Side-chain changes in a minibinder against a sirtuin-type deacetylase

The target is a sirtuin-type deacetylase domain-containing protein from Hyphomicrobiales bacteria. Its binding site is mostly helical and draws on both ends of the chain shown.

Target sequence: MRFVEQGADVPDELVRAVTDGNATFLCGAGVSFRVNLPSFKQLTERVYARLGEAPDDEPAERSAIESKEYDRALRSLEKRTRRPGTPSRVREAVAQELSAPAVPFPDHLALLQLSRDRDGRPRLLTTNFDTLFERAAYDAGMLAVPSYAGVSMPRAGGDRDHGILHLHGRIADPTLNLDLTDLILTSADFGDAYLRSGWASRYIEDRMRLGALVLVGYGAEDAAMRLLLETLDADRDRFRDLHDIYAFELGTPISASIWKAKGIKPIEFSSYDAIYDTLAEFARYAKQPADYRRERLGQILGTGPVGGS

Starting binder, 67 residues: MSETTLSFDAAREVVEELLAHGTEADLTFPQYLVFQLDRAAENGEDGVSLEPLRRRFEELMAELDAQ

Structure prediction before any mutation:
């Protein structure tokens, strides 16, 4: 289904999954970057600046930055700057840099309206540390939308499987009475969540067994998530109950191949504006599908408003 | 609107969307649109006439309002 003229065709099975409450959106930093929050690279740079630190005397830390392995760079920085028995200066700096701006965030609201359970309650998964989804829910008057983070997230498919689900943790937001949680920030954090404890890996697999997963503003390029998704894709013949993963992303000459190598079905657009215009229109559709289709059909046929053009 | 016809590509797209996502109450319209599309194609026309489609749509909306 094509929601906007310059948008991609959204697969019919995905449109049905979303309207039936059988899809969960997994939103990454790309959504919040549109409202002037930093990328992970920019966040890393700002943490170094805020601490007054540089990687110049740390060859492995410098190599990690050059290789764009910012989680490894932050691991090394945290190890060398943390004083025993005190809060992490790195994690405090992250929380300070991600303090939510006072700007409109219509894209976060549209995603909350799309990512719903079968009862119509928001059920949205994010890798972001910011609280912009919670703020969008509050500003829209959505009542009783819980916020969970990391190991405190309810079991997928359980009685409390709704709300805003911070896979990698969440910063504090005093205006929303939200406490700071543990952040999945450094390579040690990722190694624990996906490998040693493995709670994040199990959560993603469980989510995929329950419904479609839809990536927005998230490249799935972190080593832990990429390897997990590739492993699950390789075993799809054995795991016949795994639902599809989709990604709304900018199209490039090679991008579809990169997504498919991760077991992801790309929905590719010519611009980021076309992505979020499509998501906004899709959110309006999903709210009242029959009324939306009849209204759109009337517009296509030229049955305009009372009083003419 | 100066347009008096719906293009064949636009007509097929509407049919596909309604068959994939339509309710039982919507399904009589895509059948009518297929009939009009086939008739226009057989007559060598370059689109589907909008006037019969508007009339059928208005009839469908009136039927739904009466329920």
């Amino acid at each position: 289904m094509r929601f906007v003229e310059q948008g991609a065709d959204v697969p019919d099975e995905l449109v049905r999954a979303v309207t039936d409450g059988n899809a969960t959106f997994l939103c990454g930093a790309g959504v919040s970057f549109r409202v002037n929050l930093p990328s992970f690279k920019q966040l890393t740079e700002r943490v170094y600046a805020r601490l007054g630190e540089a990687p110049d005397d740390e060859p492995a830390e410098r190599s990690a930055i050059e290789s764009k392995e910012y989680d490894r760079a932050l691991r090394s920085l945290e190890k060398r700057t943390r004083r025993p028995g005190t809060p992490s200066r790195v994690r405090e700096a992250v929380a300070q840099e991600l303090s939510a701006p006072a700007v409109p965030f219509p894209d976060h609201l549209a995603l909350l309206q799309l990512s719903r359970d079968r009862d119509g309650r928001p059920r949205l998964l994010t890798t972001n540390f910011d609280t912009l989804f919670e703020r969008a829910a509050y500003d829209a008057g959505m009542l009783a939308v819980p916020s969970y983070a990391g190991v405190s997230m309810p079991r997928a498919g359980g009685d409390r499987d709704h709300g805003i689900l911070h896979l990698h943790g969440r910063i504090a937001d005093p205006t929303l009475n939200l406490d700071l949680t543990d952040l999945i920030l450094t390579s040690a954090d990722f190694g624990d969540a996906y490998l040693r404890s493995g709670w994040a890996s199990r959560y993603i697999e469980d989510r995929m067994r329950l419904g479609a997963l839809v990536l927005v503003g998230y490249g799935a390029e972190d080593a832990a998530m990429r390897l997990l998704l590739e492993t699950l894709d390789a075993d799809r013949d054995r795991f016949r109950d795994l639902h599809d993963i989709y990604a709304f992303e900018l199209g490039t000459p090679i991008s579809a191949s990169i997504w498919k190598a991760k077991g992801i079905k790309p929905i590719e657009f010519s611009s980021y504006d076309a992505i979020y215009d499509t998501l906004a229109e899709f959110a309006r559709y999903a709210k009242q599908p029959a009324d939306y289709r009849r209204e759109r059909l009337g517009q296509i046929l030229g049955t305009g408003p009372v009083g003419g053009s | 609107m100066s347009e008096t016809t719906l293009s064949f590509d636009a007509a097929r797209e509407v049919v596909e969307e309604l068959l994939a996502h339509g309710t039982e109450a919507d399904l009589t319209f895509p059948q009518y649109l297929v009939f009009q599309l086939d008739r226009a194609a057989e007559n060598g026309e370059d689109g589907v006439s909008l006037e019969p489609l508007r009339r059928r749509f208005e009839e469908l909306m009136a039927e739904l309002d009466a329920q």

On the target, Leu297, Ile300 and Leu301 form a hydrophobic patch, bordered by the positive charges of Arg293, Arg294 and Arg296. Asp12, Val15 and Arg16 extend the site, and the binder meets it with three helices. All structures here are modeled, so read every effect on binding as a prediction, not a measurement. Each step mutates the parent, meaning the best design so far.

Step 1. Phe29Met replaces a ring on binder helix 2 that rests against target Leu297 and Leu301. Benchmarked against the parent, the variant ranks far lower for predicted binding and is dropped. It has no reliable placement on the target. Methionine is hydrophobic too, so the patch may need the ring's breadth and rigidity.

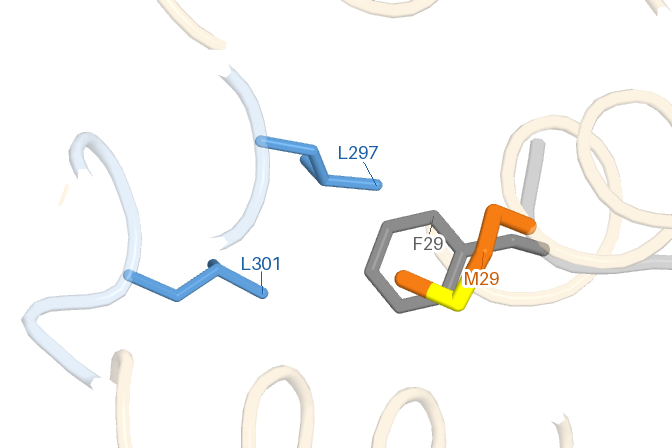
Phe29Met laid onto the parent's pose, with the old side chain gray, the new one orange, and target Leu297 and Leu301 blue. Here and below, any dashes link polar atoms that lie close in one sampled model; the text goes by what most predictions agree on, which may be fewer bonds.

Step 2. Glu13Leu and Glu17Asp both alter helix 1, where Glu13 has no lasting target contact and Glu17 forms a salt bridge with target Arg296. The short version: much worse predicted binding, so the parent stays. The variant's contacts are uncertain. Aspartate keeps the charge but may be too short to reach the arginine, although Leu13 could also be responsible.

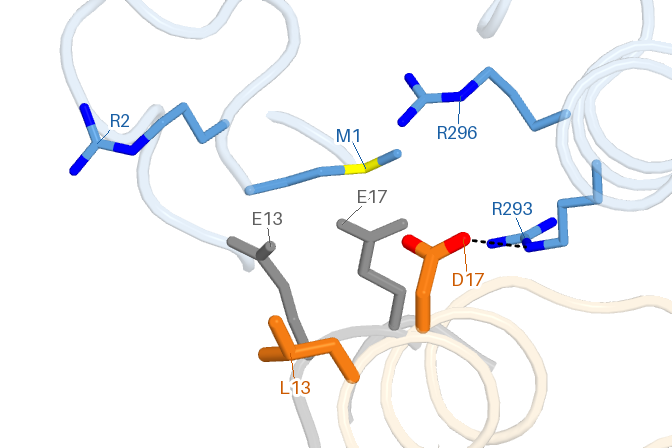
Glu17Asp and Glu13Leu, with target Met1, Arg2, Arg293 and Arg296.

Step 3. His21Phe is paired with Leu64Ala. Binder His21 hydrogen-bonds to target Asp12, lies against Asp12, Val15 and Arg293, and makes a backbone hydrogen bond with Arg293. Binder Leu64 touches target Arg294. As a result of these mutations, predicted affinity decreases, and neither is kept. No clear binding mode emerges. Phenylalanine cannot make histidine's side-chain hydrogen bond, a plausible cost that cannot be separated from the shortening of Leu64.

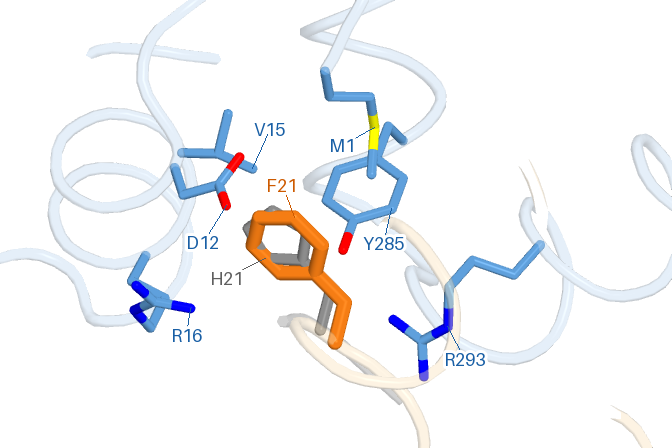
His21Phe, with target residues including Asp12, Val15 and Arg293.

Step 4. Glu13Ala, Ala25Leu and Leu53Ile change one residue per helix. Glu13 has no regular partner on the target, Ala25 grazes target Arg294, and Leu53 sits against target Leu301. Set against the parent, the variant has greatly inferior computed binding and is discarded. Its position on the target is unresolved. Leu25 may crowd the arginine, or the branched Ile53 may fit Leu301 poorly.

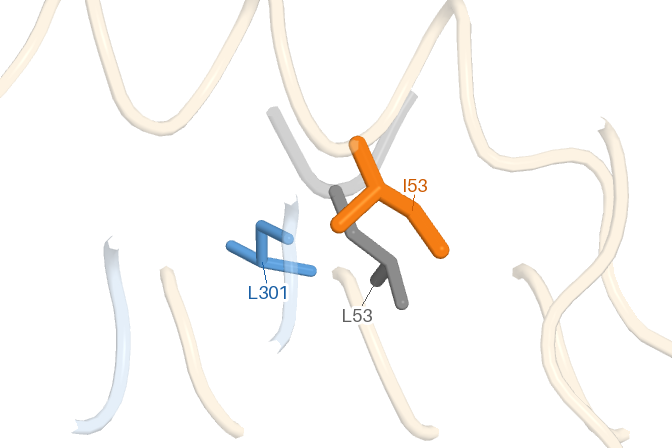
Leu53Ile beside target Leu301.

Step 5. His21Ala and Leu64Gln replace the histidine that meets target Asp12, Val15 and Arg293 and the leucine that meets target Arg294. The variant is expected to bind much less strongly, and the parent remains. The model offers no dependable contacts. Alanine gives up both ring packing and a hydrogen bond, which could explain a larger drop than in step 3, but position 64 also differs.

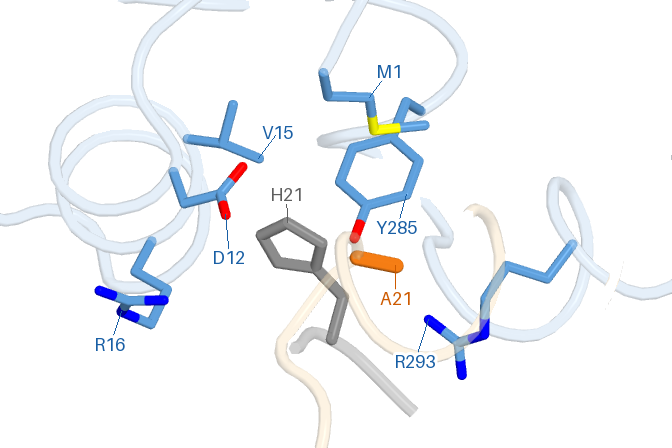
His21Ala, with target residues including Asp12, Val15 and Arg293.

Step 6. Phe29Ile, Leu50Asn and Leu64Phe arrive together. Phe29 covers target Leu297 and Leu301, Leu50 also touches Leu301, and Leu64 contacts target Arg294. The variant ranks far below the parent for predicted binding and is set aside. It does not dock convincingly. Losing the ring and putting a polar amide near Leu301 may weaken hydrophobic packing, while the effect of Phe64 is unknown.

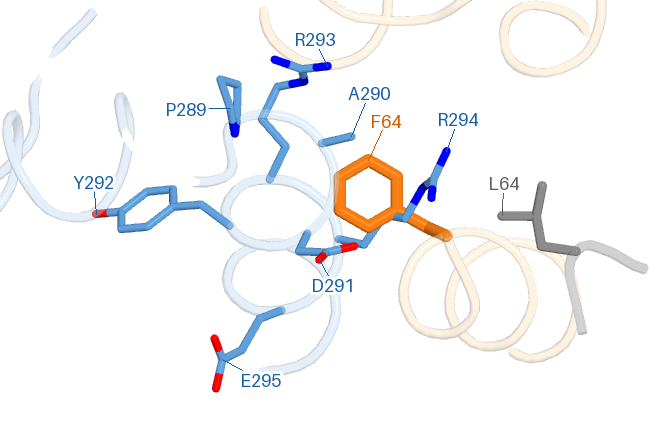
Leu64Phe laid onto the parent's pose, with target residues Pro289 through Glu295.

Step 7. Val14Ile enlarges a helix 1 residue that touches target Ile300, and Thr23Asp puts a charge on a loop residue that brushes target Ala290, Arg293 and Arg294. In short, predicted binding is better, and this variant becomes the parent. Ile14 reaches target Leu297 as well as Ile300, and Asp23 forms a salt bridge with Arg294, while binder His21 stops packing against Arg293. Fuller coverage of the patch and a complementary charge could each contribute.

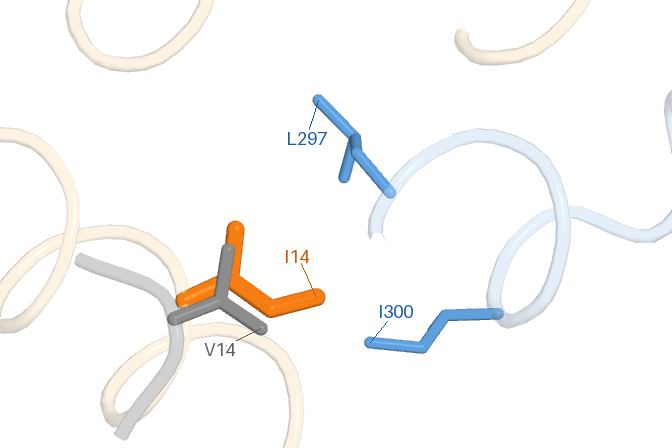
Val14Ile with target Leu297 and Ile300.

Step 8. Gly22Lys adds a side chain to a loop residue in slight contact with target Arg293. With this mutation, predicted affinity falls sharply, so glycine stays. The modeled complex is unreliable. Lysine may be repelled by the nearby arginines, or the loop may need a backbone shape that glycine adopts most easily.

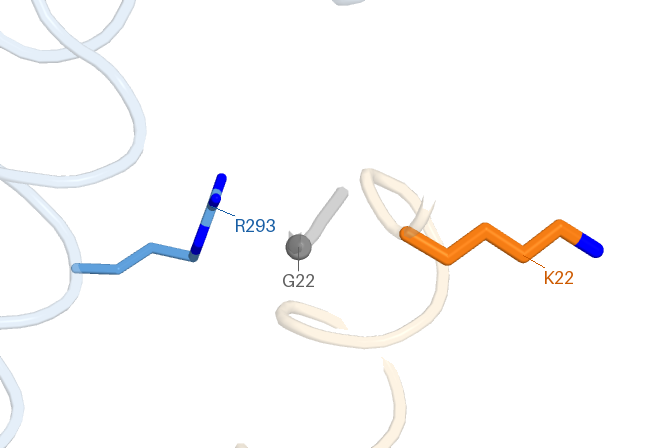
Gly22Lys near target Arg293.

Step 9. Phe57Val shrinks a helix 3 residue that, in this parent, contacts target Arg294, Leu297, Gly298, Leu301 and Thr303. Compared with the parent, its modeled binding is far inferior, and Phe57 is retained. No trustworthy arrangement is found. Valine presumably cannot span the surface that the ring covers, and it is also less suited to a helix.

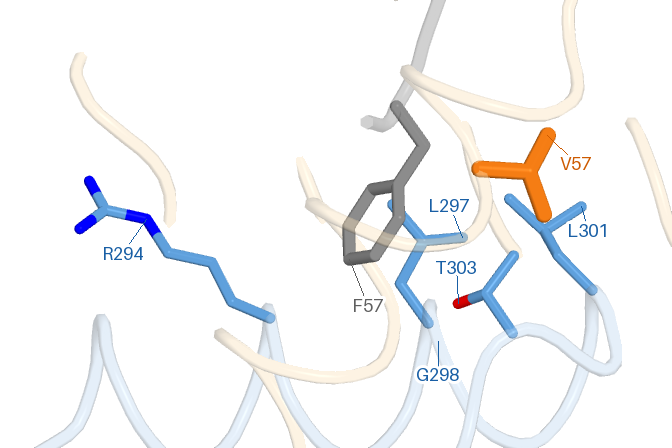
Phe57Val laid onto the parent's pose, with target Arg294, Leu297, Gly298, Leu301 and Thr303.

Step 10. Leu53Thr changes a helix 3 leucine that leans on target Leu301. The variant is predicted to bind far less strongly and is not carried forward. Its docking is uncertain, but this single mutation suggests that a small, partly polar side chain covers Leu301 poorly. Like the isoleucine in step 4, threonine branches close to the backbone, so shape may matter too.

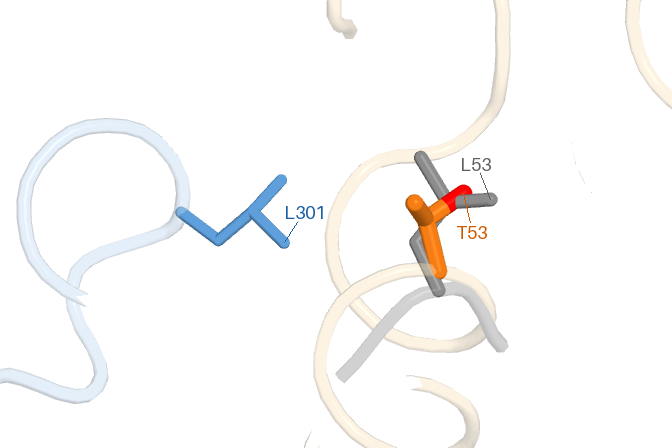
Leu53Thr beside target Leu301.

Step 11. Asp23Glu, Leu50Asp and Glu58Ile alter, respectively, the salt bridge to target Arg294, a contact with target Leu301 and a glancing touch on target Thr303. Against the parent, the variant ranks much lower for computed binding, and all three are dropped. Its contacts cannot be assigned. A charge beside the hydrophobic Leu301 is a reasonable suspect, though no mutation is isolated.

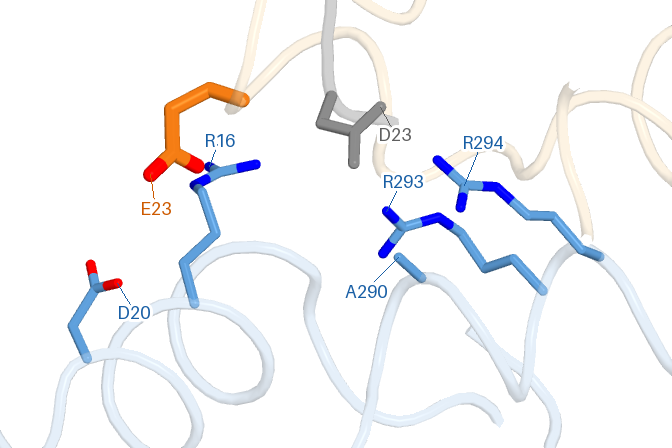
Asp23Glu laid onto the parent's pose, with target residues including Ala290, Arg293 and Arg294.

Step 12. Phe29Ser and Leu50Glu make two binder residues polar. Both touch target Leu301 in the parent, and Phe29 also touches Leu297. The brief verdict is much worse modeled binding, leaving the parent unchanged. The model settles on no clear complex. As in step 6, the pair probably removes nonpolar surface that the patch needs.

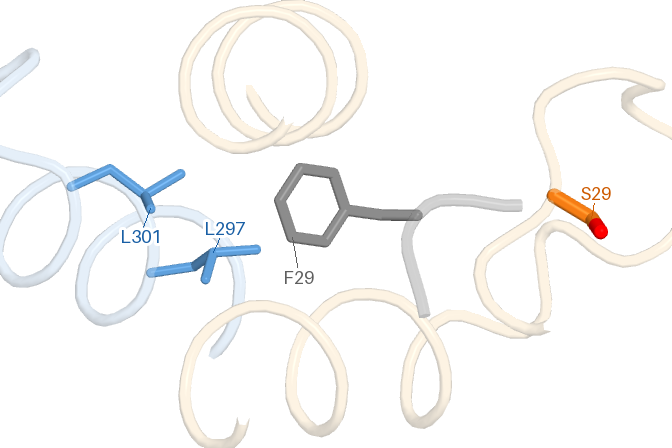
Phe29Ser laid onto the parent's pose, with target Leu297 and Leu301.

Step 13. Glu17Leu replaces the acid that pairs with target Arg296 and, in this parent, rests against target Met1. Expected affinity decreases steeply as a result, and Glu17 stays. The bound geometry is doubtful. Together with step 2, this suggests that the position benefits from both negative charge and glutamate's reach.

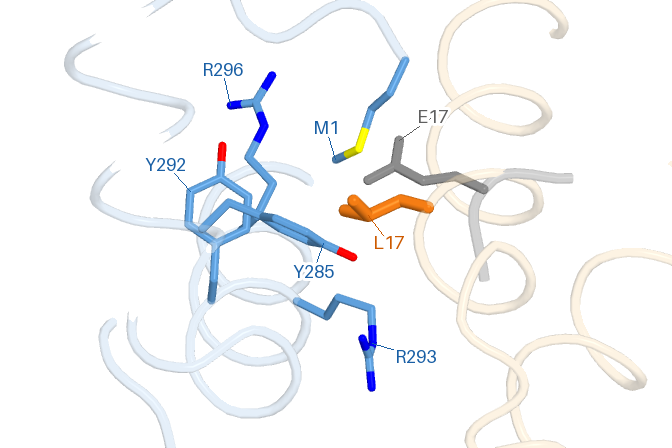
Glu17Leu, with target residues including Met1, Arg293 and Arg296.

Step 14. Asp23Val changes the salt-bridge partner of target Arg294, and Leu50Ile reshapes a contact with target Leu301. Next to the parent, the variant's predicted binding is greatly inferior, so neither is adopted. It lacks a dependable fit. Valine cannot form the salt bridge and isoleucine may pack differently, so either could account for the loss.

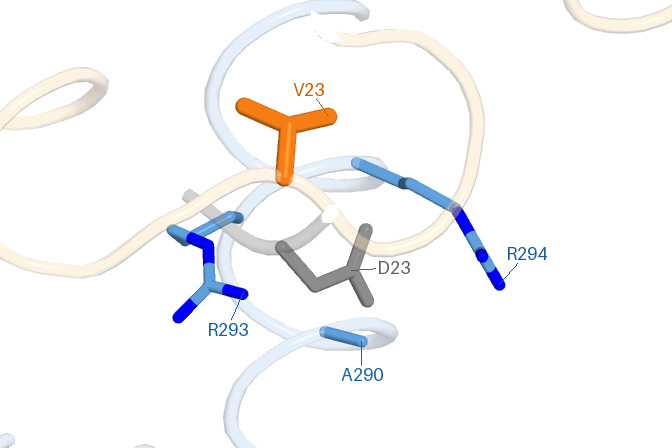
Asp23Val with target Ala290, Arg293 and Arg294.

Step 15. Asp26Glu lengthens a helix 2 acid that forms salt bridges with target Arg293 and Arg294. The variant is predicted to bind more strongly and becomes the parent. Glu26 pairs with the same arginines, so the contacts alone do not explain the gain. The extra methylene may let the charges meet with less strain.

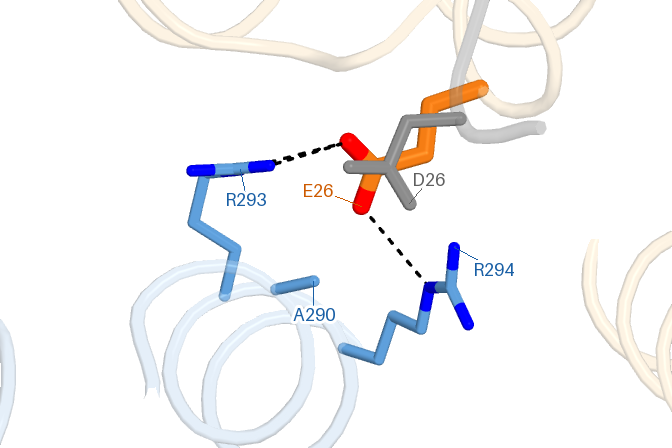
Asp26Glu with target Ala290, Arg293 and Arg294.

Step 16. Glu16Arg, Pro30Ala and Leu64Ala are combined. Binder Glu16 and Pro30 have no persistent target contact, while Leu64 lies against target Arg294. Benchmarked against the parent, the variant ranks higher for predicted binding, and all three are kept. Binder Arg16 forms a salt bridge with target Asp9, and neither alanine makes a steady contact. Elsewhere, binder Leu18 gains a contact with target Leu297, and binder Asp65 pairs with target Arg294. Binder Glu26 loses its bridge to Arg294 but packs against Arg293, while binder Phe29 and Phe57 lose touch with target Leu297 and Gly298, respectively. The new charge pairs may help, as may removing a proline from helix 2, but no single mutation can be credited. Leu64Ala is evidently tolerated here, which points tentatively to His21Phe as the problem in step 3.

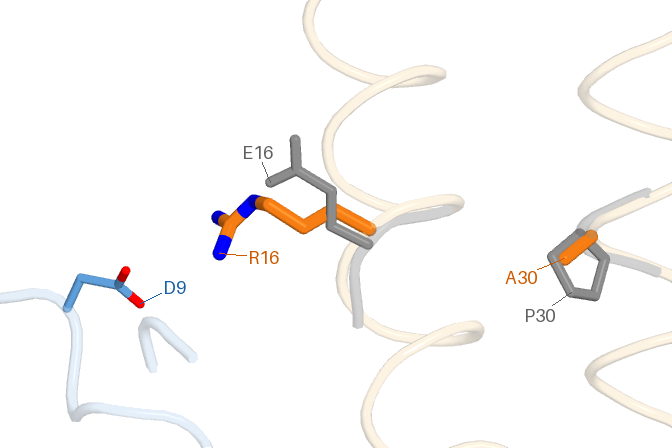
Glu16Arg and Pro30Ala, with target Asp9.

The best design of the series is the step 16 variant, carrying Val14Ile, Glu16Arg, Thr23Asp, Asp26Glu, Pro30Ala and Leu64Ala. It ranks far above the start for predicted binding, and its interface is modeled with confidence.

Final sequence: MSETTLSFDAAREIVRELLAHGDEAELTFAQYLVFQLDRAAENGEDGVSLEPLRRRFEELMAEADAQ

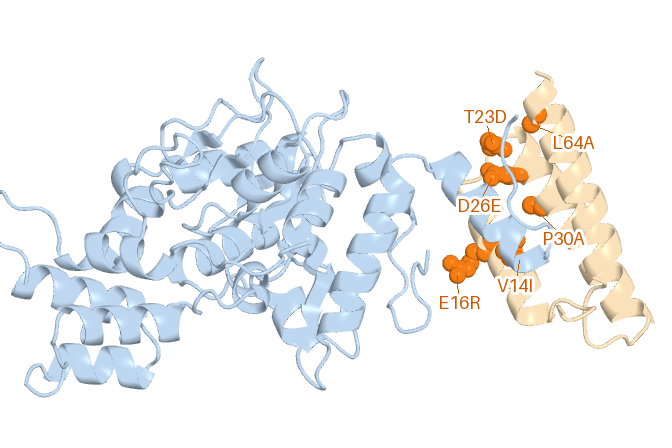
The whole final complex, with the target pale blue, the binder pale orange, and side chains that differ from the start as orange spheres.

The predictions favor a binder that covers target Leu297, Ile300 and Leu301 with well-fitted hydrophobic side chains: phenylalanine at binder positions 29 and 57, leucine at 18, 50 and 53, and isoleucine at 14. The evidence is clearest at 29, 53 and 57, where single mutations cause large predicted losses. Near target Asp12, they favor histidine at binder position 21, which can both pack and hydrogen-bond.

Around the patch, they favor complementary charges: binder Glu26 for target Arg293, binder Asp65 for target Arg294, and binder Arg16 for target Asp9, although only Glu26 is tested alone. Binder Glu17 and, less certainly, Asp23 also seem worth keeping, even though their salt bridges are not among the final model's main contacts. The changes to avoid are smaller or polar side chains over the hydrophobic patch, loss of the ring at binder position 29 or 57, and lysine in place of binder Gly22 beside the target's arginines.